# Changing a nanobody against a Paenibacillus macro domain-containing protein

The target is a macro domain-containing protein from Paenibacillus: MTVRIIKKDILRASENIIAHQVNCQAVMSSGVAKQIKQLYPKVYTEYLQFCLQNKESLLGKIQLVEIGRGTNKYVANLFGQQDFGGDGKKYTNDDALRNALNELCKFAQTNHYSIALPYRIGCDRGGGDWNVVSKMINDIFKDEEVTLYKFTP

The starting binder is a nanobody, numbered sequentially along its chain: QWQLVESGGGLVQAGGSLRLSCTASGFPVSIAIMGWYRQTAGNEREWVALIDTEGITYYADSVKGRFTISRDNAKNTVYLQMNSLKPEDTAVYYCTAIYSQRGGPFKPYWGQGTPVTVSS

Predicted complex (target, then binder):
């Protein structure tokens, strides 16, 4: 098992890939997504353009955005939910998140990249069940180095 | 019905300036992400500029420092001020509006476009 948990801001992660769950409505208004928008405006503009240019459903897809030329550092937008909200309802689509995490794993394996994920990804504002999502992560990344970042502002 | 109408396009010499306008009807521009795209024949639409609901502006690298997007809520209009125009800026310019509402469809709105020609 190569999944570990650290108590640190994910935006300070040293891993090649910082991943987070996004909606298909082009909104980065809260949580980790808002912080990514503020720190990396390029990630936001590419995310919005990706939503505008794709005529198919984005659920289950990923988008990788390099956040520094030649740095091998990326933000991965994981389309694990169609909609968004802060009302406690479930927005996470478990199959879509699973598909997105599988695609992320494939990219990381091909490039030998390390991965940072938010602890409880898809489970706080997204309303997912962490028992289900943590099992997904363990199953998908059994042969990969993944670090879960806890205590994100 | 939500509609966007662009105006202000035309013929201008290289180094010149134009201001494009995009007037919205059916919704206030303040609730949407407003933007400009451009398209040349045989190519996909290229992103130019955006202004979000908080008023933060974003620009494509090819236009940074030359173009400015702004919003006038009282006139329900978004502008694209284009300075130091180059022949490469020749395109049809489209206004877009993106409104994201919980439970609603993701459906961007597009104007019909206003042509801009920059002569050398």
């Amino acid at each position: 098992m190569t999944v570990r948990i650290i108590k640190k801001d994910i935006l300070r992660a040293s891993e090649n890939i910082i991943a987070h769950q996004v909606n298909c409505q082009a909104v980065m208004s809260s949580g980790v997504a808002k912080q990514i928008k503020q720190l990396y405006p390029k990630v936001y503009t590419e995310y919005l353009q990706f939503c505008l240019q794709n005529k198919e459903s984005l659920l289950g897809k990923i988008q990788l955005v390099e956040i520094g030329r030649g740095t091998n550092k990326y933000v991965a937008n994981l389309f694990g939910q169609q909609d968004f909200g802060g009302d406690g309802k479930k927005y996470t689509n478990d199959d879509a998140l699973r598909n997105a995490l599988n695609e992320l794993c494939k990219f990381a394996q091909t490039n030998h990249y390390s991965i940072a994920l938010p602890y409880r990804i898809g489970c706080d504002r997204g309303g997912g069940d962490w028992n289900v999502v943590s099992k997904m992560i363990n199953d998908i990344f059994k042969d990969e180095e993944v670090t879960l970042y806890k205590f994100t502002p | 019905q939500w509609q966007l109408v662009e105006s202000g396009g035309g013929l201008v010499q290289a180094g010149g300036s134009l201001r494009l306008s995009c007037t919205a009807s059916g919704f206030p521009v303040s609730i949407a992400i407003m933007g400009w795209y451009r398209q040349t024949a045989g190519n996909e639409r290229e992103w130019v500029a955006l202004i979000d609901t908080e008023g933060i502006t974003y620009y494509a690298d090819s236009v940074k420092g030359r173009f400015t997007i702004s919003r006038d809520n009282a006139k329900n209009t978004v502008y694209l001020q284009m300075n130091s125009l180059k022949p490469e800026d020749t395109a049809v310019y489209y206004c877009t509006a993106i409104y994201s509402q919980r439970g609603g469809p993701f459906k961007p709105y597009w104007g019909q476009g206003t042509p801009v020609t920059v002569s050398s």

All structures and outcomes here are computed predictions, not laboratory measurements.

## Y58F and G103E

In the starting binder, the first template, Y58 in CDR2 rests against target P41, Y44 and T45, while the backbone of G103 in CDR3 hydrogen-bonds to target D83. Compared with the template, Y58F with G103E produces about equivalent predicted binding, and neither change is kept.

F58 retains all three partners, suggesting that the hydroxyl is dispensable. E103 forms a salt bridge with target K89 and its neighbours gain backbone hydrogen bonds, without net benefit.

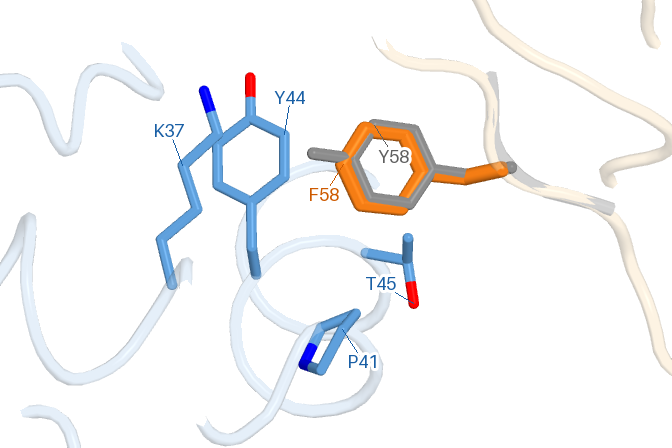
Y58F, with the old side chain in gray, the new one in orange, and target K37, P41, Y44 and T45 in blue. These views use one predicted model apiece and draw its polar contacts as dashes; a bond that most other predictions lack is treated as absent in the text.

## F106Y

Binder F106 in CDR3 sits among target Q25, A26, C51 and L52. F106Y is expected to weaken the complex, so the template stands.

Y106 gains a backbone hydrogen bond to target Q25 but loses contact with C51. The added hydroxyl may be costly to accommodate in these largely nonpolar surroundings.

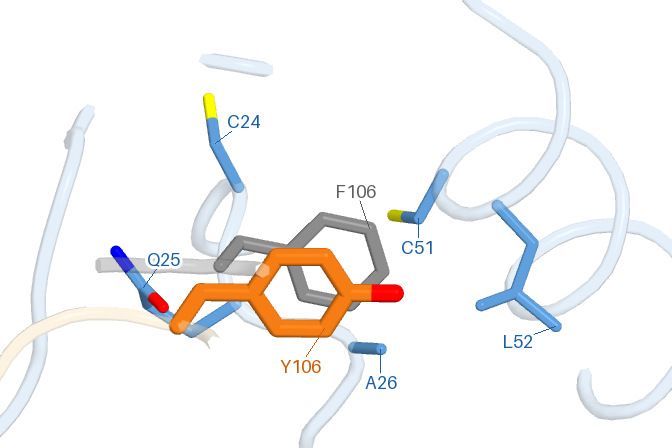
F106Y among target C24, Q25, A26, C51 and L52.

## S100R

Binder S100 in CDR3 touches target Q25 and hydrogen-bonds to its backbone. The model suggests that S100R leaves affinity lower than before, and serine stays.

R100 reaches target Q25, V27 and F84, but the hydrogen bond disappears and binder R102 loses contact with F84. The wider reach probably fails to repay these losses.

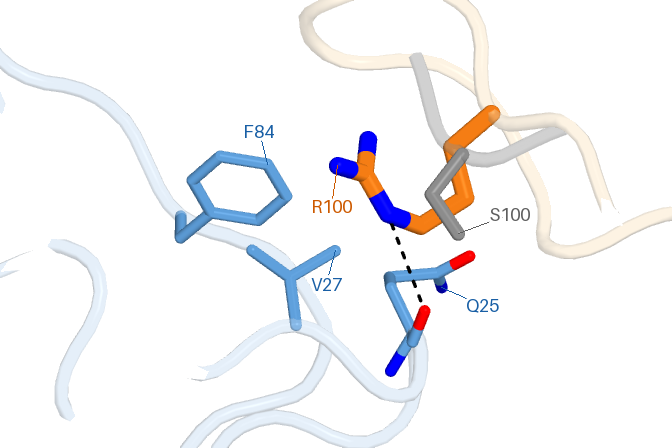
S100R beside target Q25, V27 and F84.

## Y58T

Binder Y58 lays its ring across the helical target residues P41, Y44 and T45. Following Y58T, the modelled complex is much less stable, and the change is dropped.

The binder cannot be placed reliably, so its new contacts are unknown. Threonine is probably too short to cover the surface that tyrosine and phenylalanine both span.

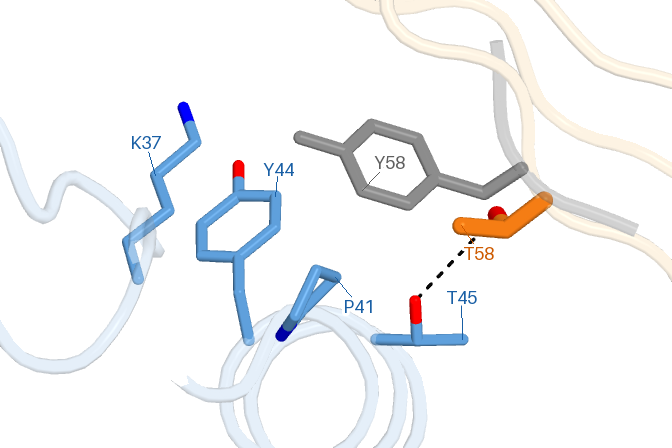
Y58T with target K37, P41, Y44 and T45.

## T96I and G104S

In the binder's CDR3, T96 has no consistent target contact, and the backbone of G104 hydrogen-bonds to target Q25. The variant with T96I and G104S shows better predicted binding and becomes the template.

I96 now meets target L52, while S104 preserves the backbone bond and binder R102 loses contact with target F84. Isoleucine may help bury the leucine, and serine may restrain a flexible loop, but their contributions cannot be separated.

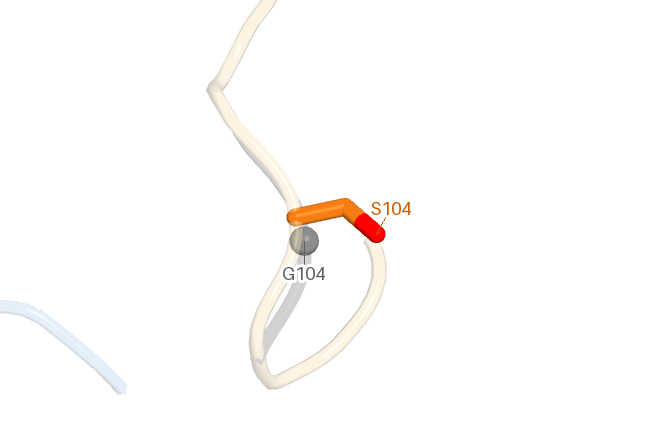
G104S, with no target residue near enough to be drawn.

## I33M and F106Y

Binder I33 in CDR1 only grazes target A26, Y44 and L48, whereas F106 lies against target Q25, A26, C51 and L52. With I33M and F106Y, predicted recognition of the target is poorer than in the template, and both are discarded.

M33 remains peripheral. Y106 keeps the old partners and adds hydrogen bonds to target Q25 and C51, while binder S100 loses its packing against Q25. The contacts give no clear explanation, though the result agrees with that of F106Y alone.

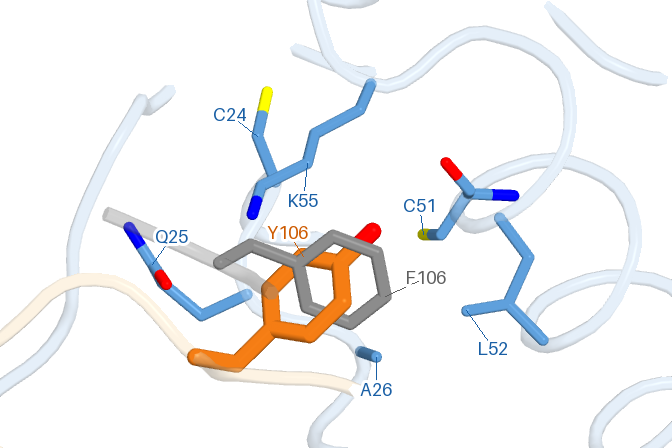
F106Y with target C24, Q25, A26, C51, L52 and K55.

## I33V and R102S

Binder I33 makes only glancing contacts. R102 in CDR3 touches target D83, hydrogen-bonds to Y91 and forms a salt bridge with D87. Compared with the template, I33V with R102S produces tighter predicted binding, and both changes are carried forward.

V33 merely brushes target Y44 and L48. S102 lies against target F84 and hydrogen-bonds to its backbone. A short polar side chain may be cheaper to immobilise than a flexible arginine, although the valine could also contribute.

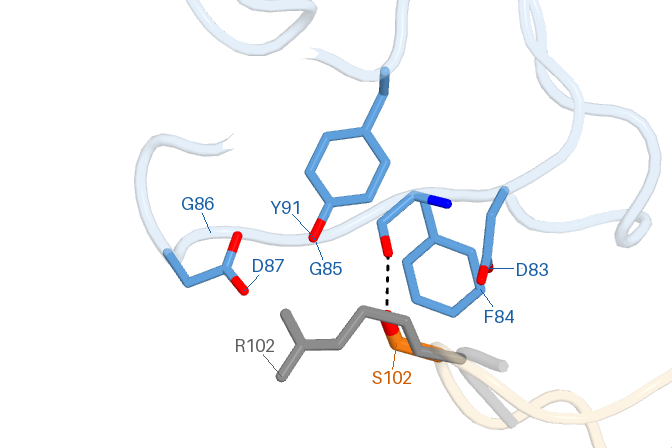
R102S beside target D83, F84, G85, G86, D87 and Y91.

## V33Y and I98V

Binder V33 lightly touches target Y44 and L48, and I98 in CDR3 spans target L48 and L52. Together, V33Y and I98V are expected to weaken the complex greatly, so the template stands.

Y33 hydrogen-bonds to target K37 and presses against Y44, which loses its contact with binder Y58. V98 no longer reaches target L52. Crowding by the new ring, thinner cover of the leucine, or both may be responsible.

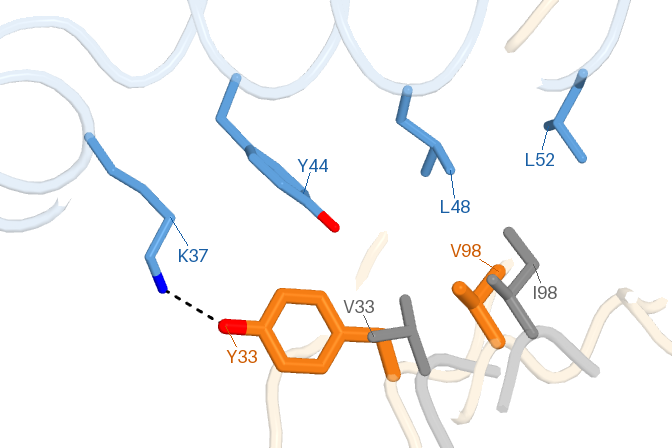
V33Y and I98V with target K37, Y44, L48 and L52.

## S100Q and S104L

Binder S100 and S104 both hydrogen-bond to target Q25, the latter through its own backbone. The model suggests that S100Q with S104L leaves affinity about where it was, and neither is adopted.

Q100 bonds to the backbone of target Q25 and A26 and touches V27, while L104 keeps its backbone bond. Glutamine may be tolerated because, unlike arginine, it preserves the hydrogen bond at position 100.

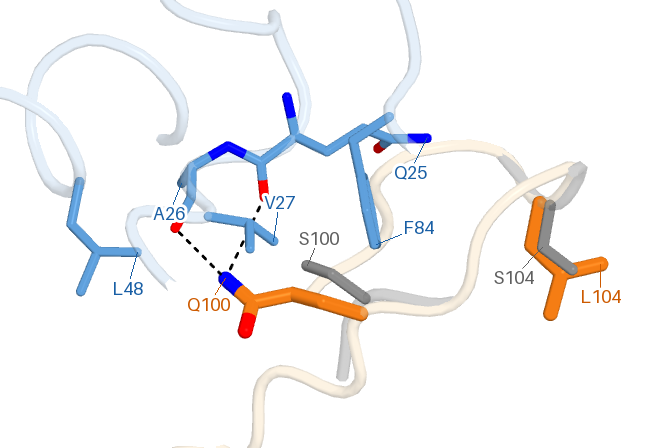
S100Q and S104L with target Q25, A26, V27, L48 and F84.

## Y58I and F106V

Binder Y58 covers target P41, Y44 and T45, and binder F106 covers target Q25, A26, C51 and L52. Following Y58I and F106V, the modelled complex is far less stable, so both rings stay.

I58 loses target Y44, and V106 loses A26, C51 and its backbone bond to Q25. Binder Y37 and I96 also part from target L52. Smaller branched side chains probably cannot fill the space the rings leave, though each change's share is unknown.

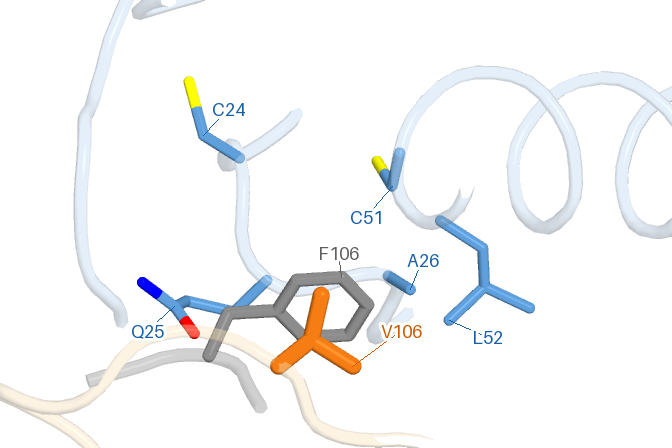
F106V among target C24, Q25, A26, C51 and L52.

## V33I and S104G

Binder V33 skims target Y44 and L48, and the backbone of S104 bonds to target Q25. With V33I and S104G, which restore two starting residues, predicted recognition is poorer than in the template, which is retained.

I33 rests against target L48 and G104 keeps the backbone bond, so the contacts do not explain the decline. At least one of V33 and S104 appears useful, the serine perhaps by limiting loop motion.

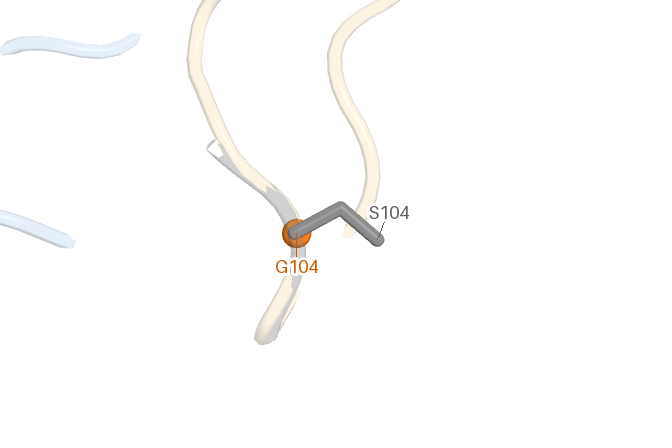
S104G, with no target residue close enough to appear.

## Y58W and S100Y

Binder Y58 contacts target P41, Y44 and T45, while S100 bonds to the backbone of target Q25. The variant with Y58W and S100Y shows much poorer predicted binding and is set aside.

W58 keeps those partners and adds target K37. Y100 bonds to the backbone of target F84 instead of Q25, binder S102 loses its own bond to F84, and binder I98 loses target L52. Either larger ring may gain contacts at its neighbours' expense.

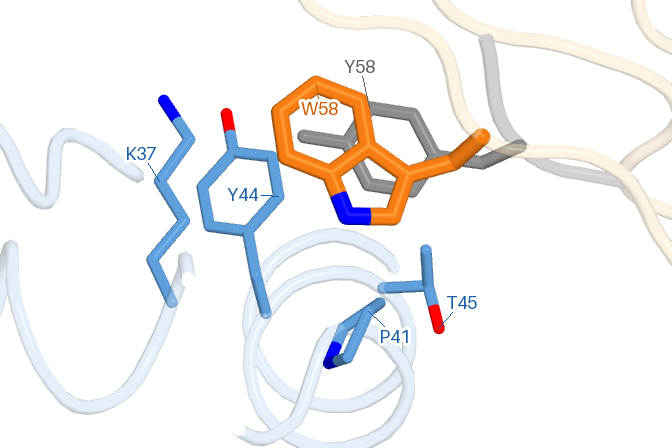
Y58W beside target K37, P41, Y44 and T45.

## S102Q and G103R

Binder S102 bonds to the backbone of target F84, and the backbone of G103 bonds to target D83. Compared with the template, S102Q with G103R produces roughly equivalent predicted binding, and neither is kept.

Both bonds survive, which may explain the tolerance. Q102 adds a hydrogen bond to target Y91, while R103 brings a positive charge near target K89. These effects may be small or may cancel.

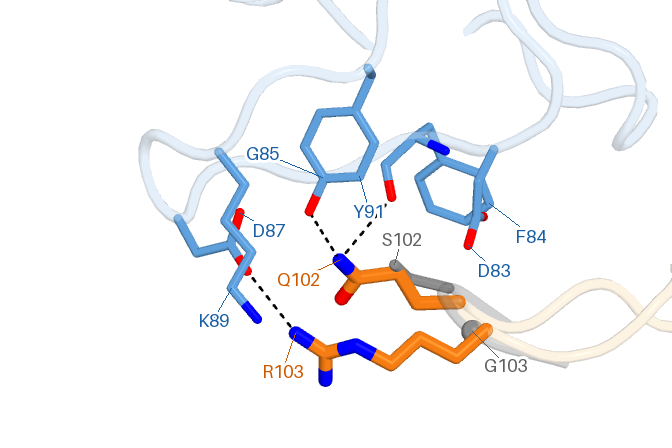
S102Q and G103R with target D83, F84, G85, D87, K89 and Y91.

## I98V and Q101Y

Binder I98 touches target L48 and L52, while Q101 in CDR3 only brushes target Q25, D83 and F84. I98V with Q101Y is expected to leave the strength of the complex essentially unchanged, and the template stands.

Y101 stays peripheral, V98 again loses target L52, and binder E54 gains a salt bridge with target K34. Since valine is tolerated here, V33Y is the likelier cause of the large decline seen with V33Y and I98V, although neither is tested alone.

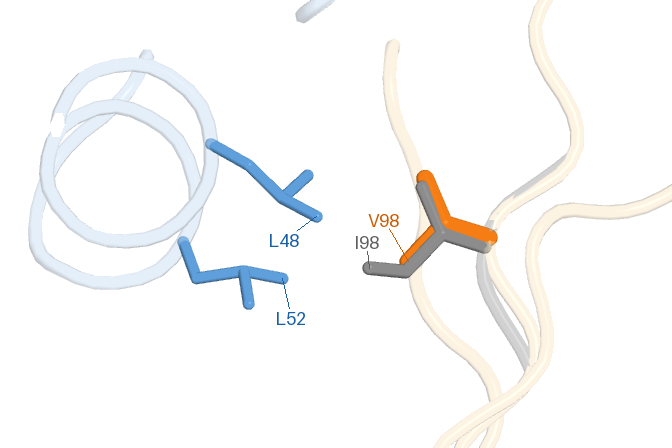
I98V beside target L48 and L52.

## P108V

Binder P108 in CDR3 rests against target L52. The model suggests that P108V leaves affinity higher than before, and this design becomes the template.

V108 still touches target L52. Binder F106 gives up L52 but gains target C24 and K55, including a backbone hydrogen bond to K55, while binder S100 packs less closely against target Q25. Removing proline's backbone constraint may let the loop seat F106 more favorably.

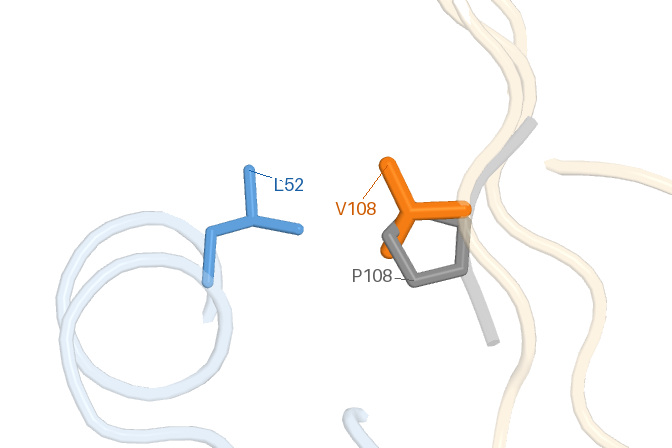
P108V beside target L52.

## The design with I33V, T96I, R102S, G104S and P108V

The best design overall carries these five changes and is predicted to bind far better than the start, with a confidently modelled interface: QWQLVESGGGLVQAGGSLRLSCTASGFPVSIAVMGWYRQTAGNEREWVALIDTEGITYYADSVKGRFTISRDNAKNTVYLQMNSLKPEDTAVYYCIAIYSQSGSPFKVYWGQGTPVTVSS

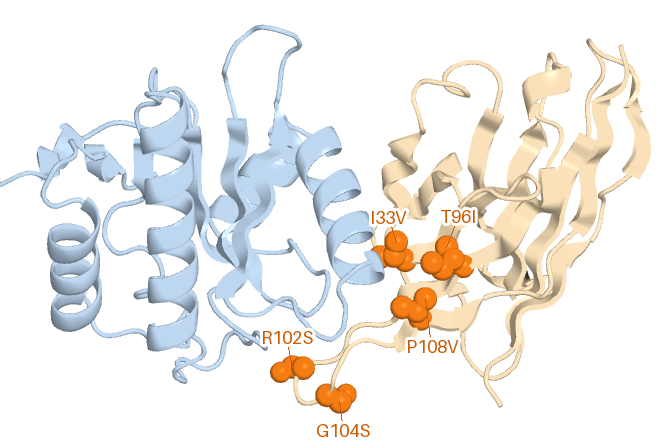
The final complex, with the target in pale blue, the binder in pale orange, and side chains that differ from the start as orange spheres.

## What the target wants from a binder

The predictions favor nonpolar cover over the target's helical surface. Binder Y37, I96, I98 and V108 surround target L52, binder L50 and I98 cover target L48, and binder W47 meets target T45 and Q49. Binder D52 adds a salt bridge to target K37, although positions 37, 47, 50 and 52 of the binder are never varied.

Two binder rings appear central: tyrosine or phenylalanine at 58, and phenylalanine at 106, with valine preferred to proline nearby at 108. Against the target's loops, the predictions favor hydrogen bonds involving backbone atoms. Serine or glutamine at binder 100 and 102 engages target Q25 and F84 respectively, while the backbone at binder 103 and 104 holds target D83 and Q25 with various side chains. V33 with S104 is preferred to I33 with G104.

The predictions argue against threonine at binder 58, tyrosine at 106 and arginine at 100. Paired changes also warn, less directly, against tyrosine at 33 or 100, isoleucine or tryptophan at 58, and valine at 106. An added contact is a poor guide by itself, because it may cost a neighbouring residue its own.